# Nanobody substitutions against a thyroglobulin type-1 domain

The target is a thyroglobulin type-1 domain-containing protein from Euteleostomi.

Target sequence: MCPSVTRRAGTGPCSRPRTMCERWQQSLLEHYGGSPRSDQYVPQCDVEGNFTPLQCHGDSGYCWCVDESGREIQGTRSEPGSTPPCKS

Starting nanobody, numbered sequentially rather than by an antibody scheme: QVQLVESGGGLVRTGGSLRLSCAASGSDFHPAIWKWYRQAPGLQREWIATIIAGNPPEYASSVEGRFTGSRENEETVYLYLNNLEPEDTAVYYCEVYVVSEGESYWGQGTQVTVSS

Computed backbone of the complex, before any changes:
């Protein structure tokens, strides 16, 4: 029996199915050859595979809030050095 | 059933411009990876642009600076073709990779013909 606290995404016998955030992340990493540039957005997922409420472009520093499906919440995009107040 | 329809092709003179559209239906296209390809007679299909929400568009070197890809919404992307040359004559195809399904879908293409 697999311990629930150690379940991780993957293909092993104690793995869980990849979430939408993880599948999107994997698809973009494959597209970028495993080495996205700092100006290329790759969705950020927490350890459970959910979208983190705050999403950012790497070095460009633009950040925005997302809903649980990863869609940008209108009006939340901010400039570098400023982060929007994202709700849980 | 996923459907993908390209439109906006036509006959234009050298130096002309066109806007191609790719419209999708029948699935949840958030998120998706959109690509434009073209195939000239007797040649292999050539990748020309990739459009991903939240990222700058990417282009093949043969079209960079002349073509601009954009995403209108979750179901529609455009490809703006500027400063067209006779070698741009081809059937232009759109592909959408639907991340939720792990599947790609293709349209039937739209013909672009550039006369000298």
């Amino acid at each position: 029996m697999c311990p629930s606290v150690t379940r991780r995404a993957g293909t092993g016998p104690c793995s869980r199915p990849r979430t939408m955030c993880e599948r999107w992340q994997q698809s973009l990493l494959e597209h970028y050859g495993g080495s996205p540039r700092s100006d290329q957005y790759v969705p950020q997922c927490d350890v459970e595979g959910n979208f983190t409420p705050l999403q950012c472009h790497g070095d460009s520093g633009y950040c925005w809030c997302v809903d649980e499906s990863g869609r940008e919440i209108q009006g939340t995009r901010s400039e570098p050095g400023s982060t929007p107040p994202c709700k849980s | 059933q996923v459907q993908l329809v390209e439109s906006g092709g036509g006959l234009v003179r050298t130096g002309g411009s066109l806007r191609l559209s790719c419209a999708a239906s029948g699935s949840d296209f958030h998120p998706a990876i959109w690509k434009w390809y073209r195939q000239a007679p007797g040649l292999q299909r050539e990748w020309i642009a990739t459009i991903i929400a939240g990222n700058p568009p990417e282009y093949a070197s043969s079209v960079e600076g002349r073509f601009t890809g954009s995403r209108e919404n979750e179901e529609t992307v455009y490809l703006y073709l500027n400063n067209l040359e006779p070698e741009d004559t081809a059937v232009y195809y759109c592909e959408v990779y639907v991340v939720s399904e792990g599947e790609s879908y293709w349209g039937q293409g739209t013909q672009v013909t550039v006369s000298s």

All structures and binding outcomes here are computed by a model, and none has been measured.

## Step 1: P56N/V99W

In the starting binder, CDR2 Pro56 grazes target Asp39, and CDR3 Val99 rests against target Arg23 and Trp24. What follows from asparagine and tryptophan here?

Prediction: The variant is a far poorer predicted binder. The model cannot place it reliably. Tryptophan may crowd the target helix, or losing proline may loosen CDR2.

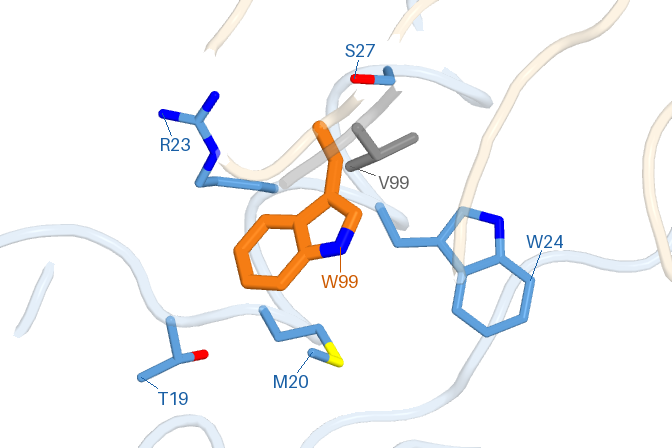
V99W beside target Met20, Arg23 and Trp24, with the old side chain gray, the new one orange and target residues blue. Only one of the repeated predictions is pictured each time, with dashes for its possible hydrogen bonds; some don't hold up in repeat predictions, and the text doesn't count them.

## Step 2: K35Y/V99P

Binder Lys35 in CDR1 skims target His31, while Val99 meets target Arg23 and Trp24. How do tyrosine and proline compare?

Prediction: The predicted effect is strongly negative. Tyr35 contacts target His31 and Pro99 meets Met20 and Trp24, but binder Asp28 loses its salt bridge to target Arg71. The binder may have shifted at that pair's expense.

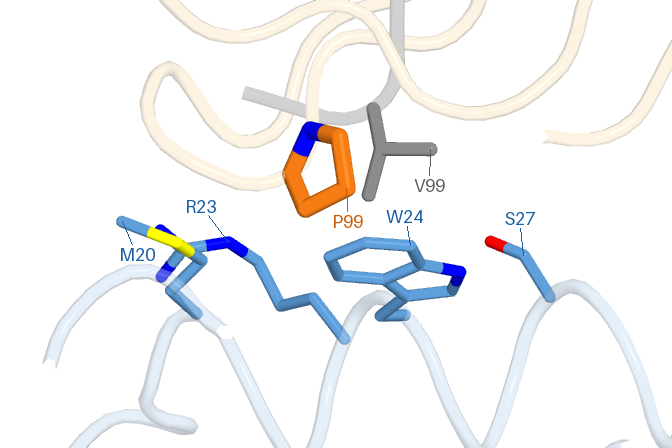
V99P with target Met20, Arg23, Trp24 and Ser27.

## Step 3: T50N/I52H/S100Q

Binder Thr50 and Ile52 in CDR2 touch target His31, Ile52 also reaches Leu28, and CDR3 Ser100 touches target Met20. What do asparagine, histidine and glutamine do?

Prediction: The variant underperforms badly in silico. His52 hydrogen-bonds to target Tyr32, but binder Asn55 loses its bond there, and Asn50 and Gln100 make only faint contact. Polar groups probably suit this helix face poorly.

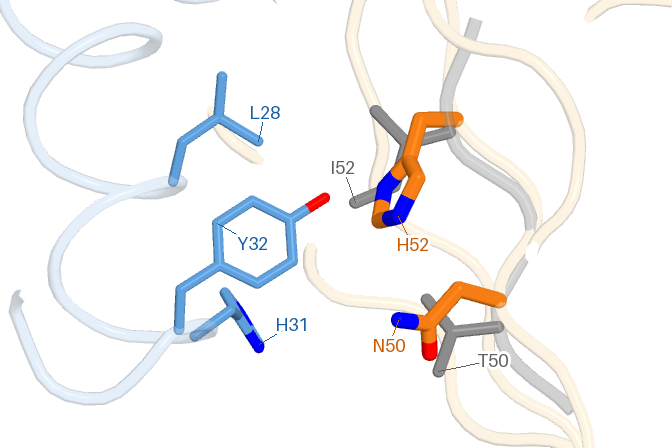
I52H and T50N with target Leu28, His31 and Tyr32.

## Step 4: H30F/S100E

Binder His30 in CDR1 lies against target Trp24 and Arg71 and hydrogen-bonds to the Ser69 backbone. Binder Ser100 touches target Met20. What changes with phenylalanine and glutamate?

Prediction: The predicted effect is about neutral, and the start remains the running best. Phe30 covers target Trp24, Gly70 and Arg71, and Glu100 still meets Met20. Broader ring contact may offset the lost hydrogen bond.

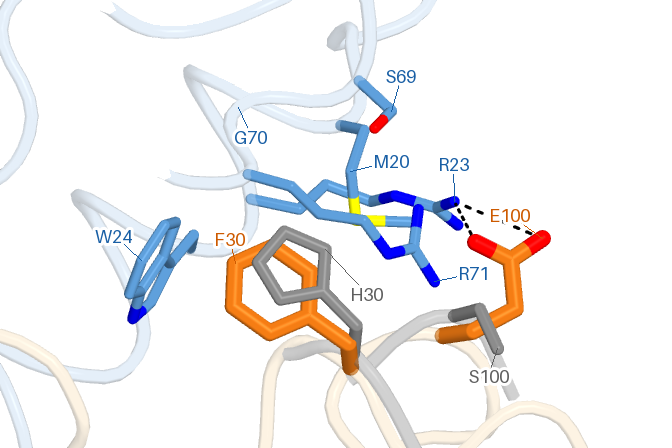
H30F and S100E with target Met20, Trp24, Ser69, Gly70 and Arg71.

## Step 5: G54Y/N55D

In CDR2, binder Gly54 makes a backbone hydrogen bond to target His57. Binder Asn55 touches target Gln40 and Tyr41 and bonds to Tyr32 and the Tyr41 backbone. How do tyrosine and aspartate fare?

Prediction: This is a better predicted binder and becomes the running best. Tyr54 keeps the backbone bond, contacts target Tyr41, Trp64 and Arg77, and hydrogen-bonds to Trp64 and Glu72. Asp55 trades the bond to target Tyr32 for one to His57. The ring plausibly fills space that glycine left empty, though either substitution could contribute.

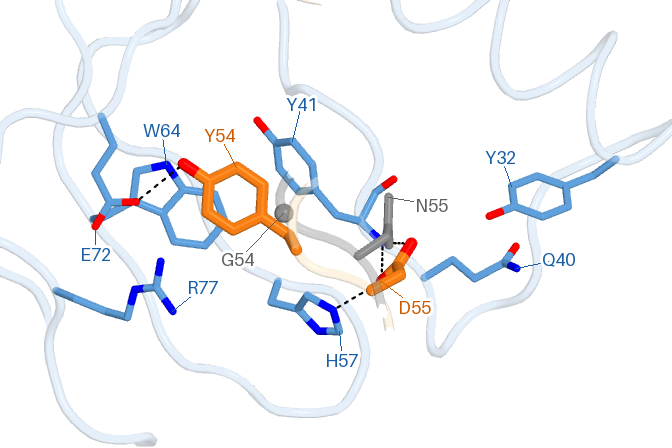
N55D and G54Y with target Tyr32, Tyr41, His57, Trp64, Glu72 and Arg77.

## Step 6: Y54Q/E58M

Binder Tyr54 sits against target Tyr41, Trp64 and Arg77, and CDR2 Glu58 hydrogen-bonds to target His31. What happens with glutamine and methionine?

Prediction: The variant is much less likely to bind, by the model. Gln54 still reaches target Tyr41 and Trp64 but lacks the hydrogen bonds to Trp64 and Glu72, while Met58 only brushes Gln40. Losing a ring and polar contacts together probably explains the drop.

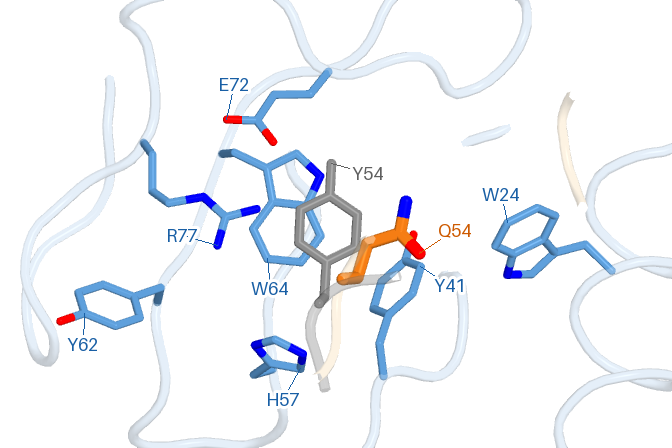
Y54Q with target Trp24, Tyr41, His57, Trp64 and Glu72.

## Step 7: Y54K/D55L

Binder Tyr54 meets the target's Tyr41 and Trp64 rings, while Asp55 bonds to target His57 and the Tyr41 backbone. How do lysine and leucine compare?

Prediction: The predicted effect is large and negative. No dependable binding position emerges. Lysine offers no ring and leucine no hydrogen-bonding side chain, which may leave CDR2 unanchored.

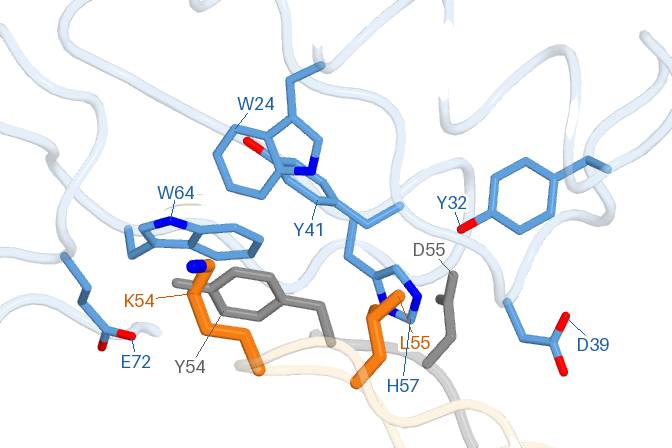
Y54K and D55L with target Tyr41, His57, Trp64 and Glu72.

## Step 8: D28L/H30S/I52L

Binder Asp28 in CDR1 pairs with target Arg71, His30 covers target Trp24, Gly70 and Arg71, and Ile52 touches target Leu28, His31 and Tyr32. What do leucine at 28 and 52 and serine at 30 bring?

Prediction: The variant underperforms the running best in silico. Leu28 has no lasting contact, Ser30 grazes target Met20, and Leu52 keeps only target His31. Removing a charge and a ring likely weakens the modelled hold around target Arg71.

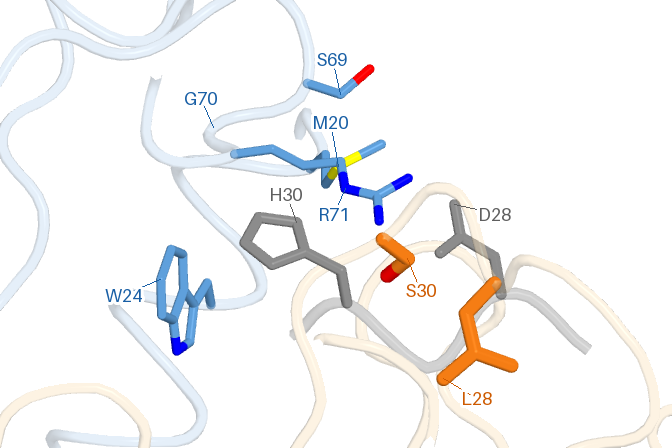
H30S and D28L with target Met20, Trp24, Gly70 and Arg71.

## Step 9: D28E/E58Q

Binder Asp28 forms a salt bridge with target Arg71, and Glu58 bonds to target His31. What is the effect of lengthening the first and neutralizing the second?

Prediction: The result is a poorer predicted binder. Glu28 only skims target Arg71, and Gln58 leaves His31 to graze Arg37. Both polar links fade in this variant, and either loss may matter.

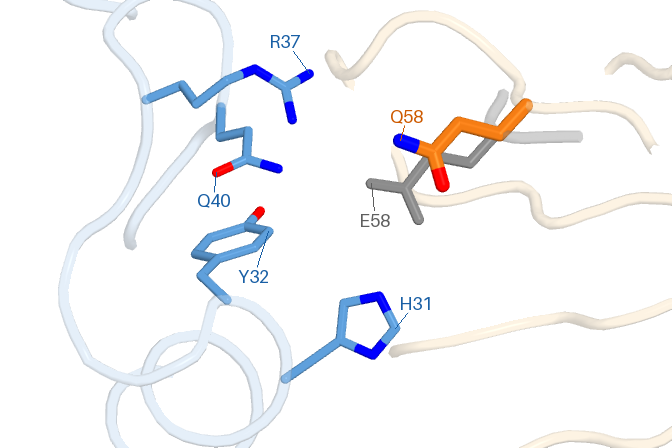
E58Q with target His31, Tyr32, Arg37 and Gln40.

## Step 10: K35T/S100D

Binder Lys35 lightly touches target His31. Binder Ser100 contacts target Met20 and bonds through its backbone to Arg23. How do threonine and aspartate fare?

Prediction: By the model, this variant is less likely to bind. Thr35 has no stable contact, and Asp100 keeps target Met20 but not the Arg23 bond. Binder Ile52 and Tyr97 also lose contacts, suggesting a looser fit along the helix.

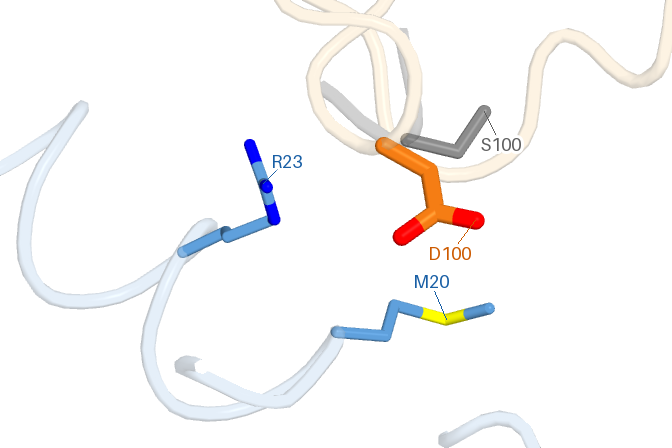
S100D with target Met20 and Arg23.

## Step 11: T50Y/I52S/D55M

Binder Thr50 touches target His31, Ile52 spans target Leu28, His31 and Tyr32, and Asp55 bonds to target Tyr41 and His57. What follows from tyrosine, serine and methionine?

Prediction: The variant underperforms by a wide margin in silico. Its placement is uncertain, so crowding at 50, a gap at 52 and lost hydrogen bonds at 55 are only possible causes.

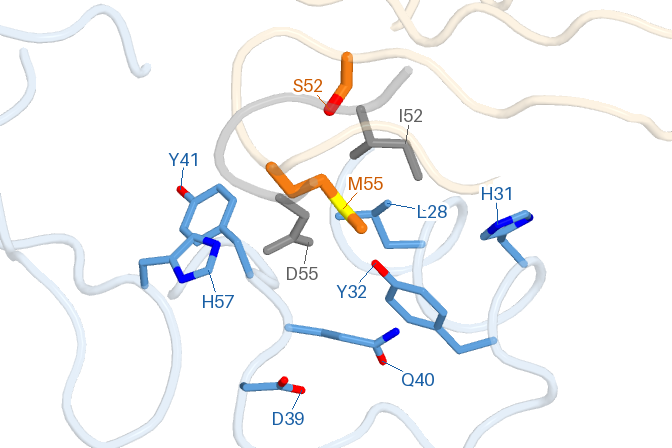
D55M and I52S with target Leu28, His31, Tyr32, Tyr41 and His57.

## Step 12: P31G/I33L

In CDR1, binder Pro31 rests on target Met20 and Trp24, and Ile33 on target Ser27 and His31. What do glycine and leucine do?

Prediction: The predicted effect is positive, making this the running best. Gly31 only brushes target Trp24, and Leu33 keeps Ser27. Binder His30 and Val99 now reach target Met20, and Tyr54 gains Trp24 while losing its Glu72 bond. A more flexible CDR1 may let neighbors settle closer, though neither substitution is tested alone.

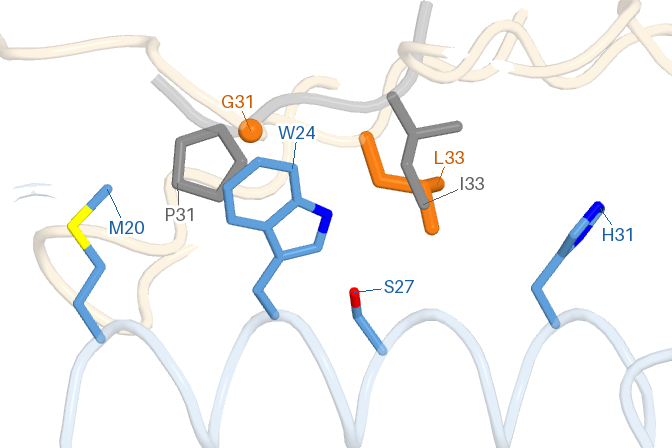
I33L and P31G with target Met20, Trp24, Ser27 and His31.

## Step 13: D28E/D55T/S100G

Binder Asp28 pairs with target Arg71, Asp55 bonds to target Tyr41 and His57, and Ser100 meets target Met20 and Arg23. How do glutamate, threonine and glycine compare?

Prediction: This is a poorer predicted binder. Glu28 keeps the salt bridge this time. Thr55 bonds to target Tyr32 in place of His57, and Gly100 retains only faint contacts, so the cost more plausibly lies at 55 or 100.

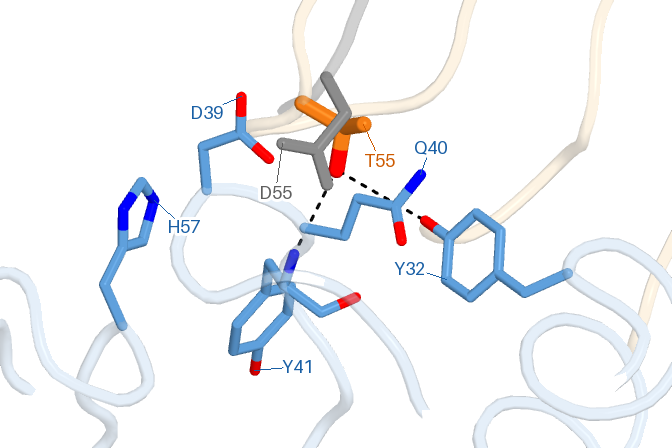
D55T with target Tyr32, Gln40, Tyr41 and His57.

## Step 14: I52V/Y97P

Binder Ile52 now leans on target Leu28, and CDR3 Tyr97 on target Ser27. What happens with valine and proline?

Prediction: The model finds the variant far less likely to bind. Both new residues make only glancing contact, and binder Asp28 loses its salt bridge to target Arg71. Proline may distort the base of CDR3, although the pair does not isolate it.

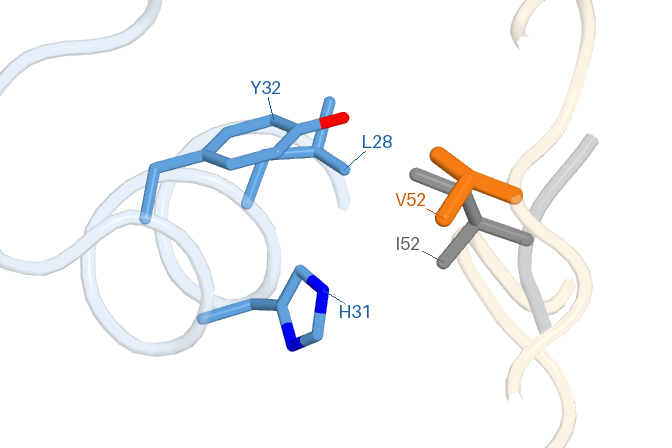
I52V with target Leu28, His31 and Tyr32.

## Step 15: I52F/E58L/G102E

Binder Ile52 touches target Leu28, Glu58 bonds to target His31, and CDR3 Gly102 grazes target Arg23. What do phenylalanine, leucine and glutamate bring?

Prediction: The predicted effect is sharply negative. Phe52 meets target His31 and Tyr32, and Glu102 forms a salt bridge with Arg18. However, Leu58 cannot keep the His31 bond, and binder Val99 loses its backbone bond to target Arg23. The new contacts apparently fail to compensate.

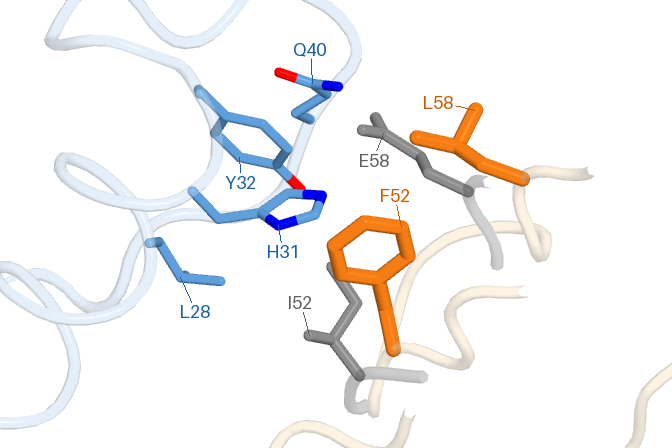
I52F and E58L with target Leu28, His31, Tyr32 and Gln40.

## Step 16: H30D/D55M/V99D

Binder His30 and Val99 both touch target Met20 and Trp24, while Asp55 bonds to target Tyr41 and His57. How do aspartates at 30 and 99 and methionine at 55 fare?

Prediction: The variant is a much poorer predicted binder. The model finds no convincing arrangement. Burying charges against a nonpolar patch is probably costly, as is removing the polar side chain at 55.

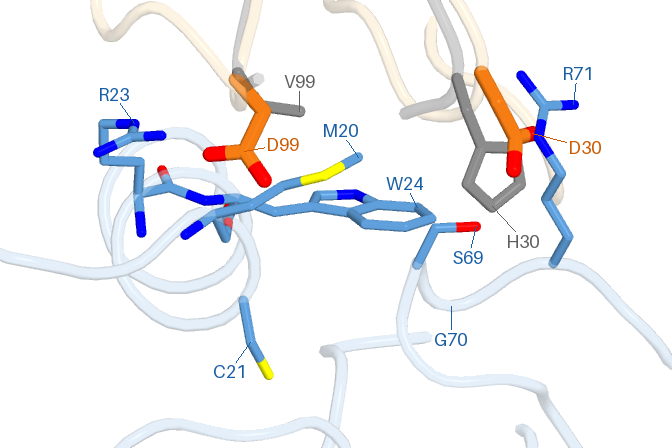
H30D and V99D laid onto the earlier design's pose, with target Met20, Arg23, Trp24 and Arg71.

## Step 17: D55L/S100L/E101I

Binder Asp55 bonds to target Tyr41 and His57, Ser100 meets target Met20 and Arg23, and CDR3 Glu101 skims target Arg23. What follows from two leucines and an isoleucine?

Prediction: The variant heavily underperforms in silico. Leu100 keeps the backbone bond to target Arg23, and Ile101 remains peripheral. Leu55 moves to target Tyr32, while binder Tyr54 loses target Tyr41 and His57. This suggests that a polar residue at 55 helps seat the neighboring ring.

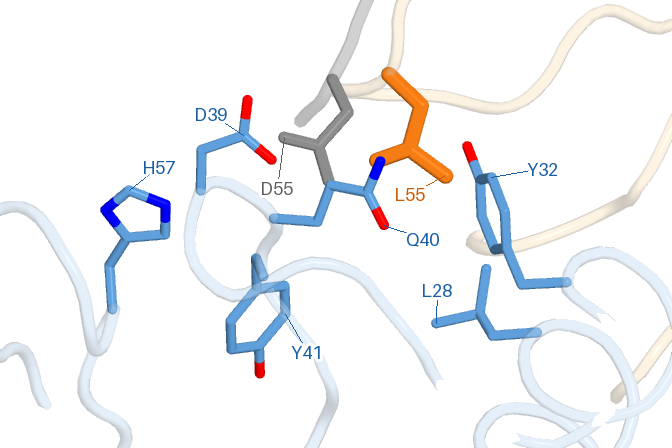
D55L with target Tyr32, Gln40, Tyr41 and His57.

## Step 18: H30F/T50L/I52V

Binder His30 covers target Met20, Trp24, Gly70 and Arg71 and bonds to the Gly70 backbone. Binder Thr50 touches target His31, and Ile52 touches target Leu28. How do phenylalanine, leucine and valine compare?

Prediction: The variant outperforms the running best in silico and replaces it. Phe30 covers the same residues without the bond, Leu50 keeps target His31, and Val52 only grazes Leu28. Binder Leu33 gains target Leu28, framework Trp47 reaches target His31, and Glu58 bonds to target Gln40. Nonpolar packing along the helix may improve, with the credit unresolved. Val52 is evidently tolerated here, which points toward Pro97 in step 14.

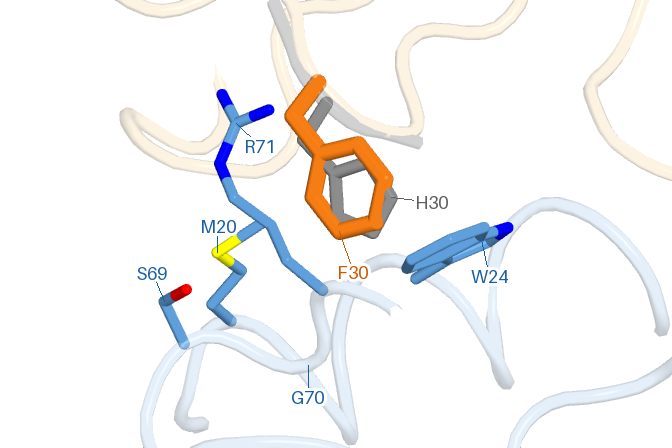
H30F with target Met20, Trp24, Ser69, Gly70 and Arg71.

## Step 19: F30P/G31F/S100G

Binder Phe30 spans target Met20, Trp24, Gly70 and Arg71, Gly31 brushes target Trp24, and Ser100 bonds through its backbone to target Arg23. What do proline, phenylalanine and glycine do?

Prediction: The variant is far less likely to bind, by the model. Phe31 reaches target Trp24, Leu28 and Tyr41, but Pro30 gives up Met20 and Gly70, and Gly100 loses the Arg23 bond. A stiffer, bulkier CDR1 may displace neighboring contacts.

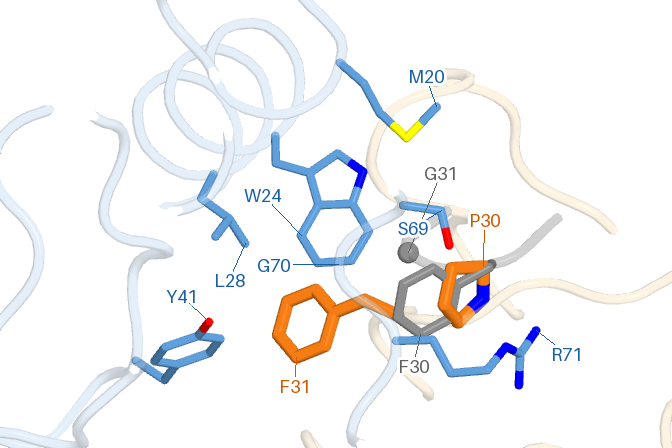
F30P and G31F with target Met20, Trp24, Leu28, Tyr41 and Arg71.

## The resulting design: H30F/P31G/I33L/T50L/I52V/G54Y/N55D

The overall best carries the substitutions from steps 5, 12 and 18. It is a far better predicted binder than the start, and the model is confident in its interface.

Final sequence: QVQLVESGGGLVRTGGSLRLSCAASGSDFFGALWKWYRQAPGLQREWIALIVAYDPPEYASSVEGRFTGSRENEETVYLYLNNLEPEDTAVYYCEVYVVSEGESYWGQGTQVTVSS

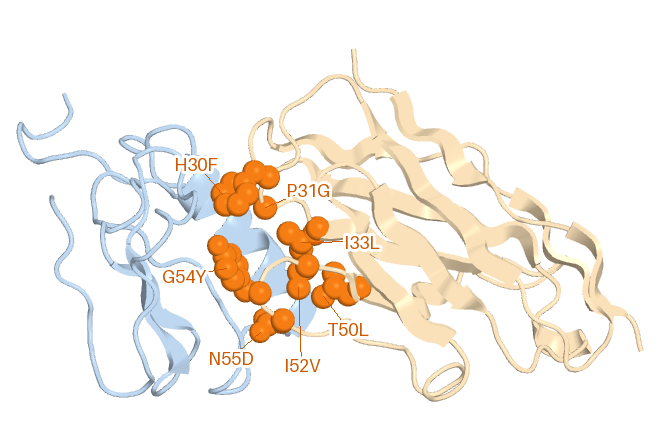
The whole final complex, with the target pale blue, the binder pale orange and side chains that differ from the start as orange spheres.

## What this target wants

The predictions favor nonpolar cover along the target helix. Binder Phe30 and Val99 share target Met20 and Trp24, Leu33 and Tyr97 meet Ser27, and Trp47 and Leu50 meet His31. A ring suits binder position 30, with glycine beside it at 31 and a modest aliphatic side chain at 52.

In CDR2, they favor an aromatic residue at 54 against target Tyr41 and Trp64, next to an aspartate at 55 that hydrogen-bonds to target His57 and the Tyr41 backbone. Further polar links come from binder Asp28 and framework Glu74 pairing with target Arg71, Glu58 bonding to target Gln40, and the backbone of Val99 and Ser100 bonding to target Arg23.

The predictions disfavor variants with nonpolar side chains at binder positions 55 or 58, polar or bulky ones at 52, or replacements for Tyr54 or Val99. The same goes for aspartate or serine at 30 and proline at 30 or 97. Because every step combines substitutions, these preferences are inferences from groups of changes.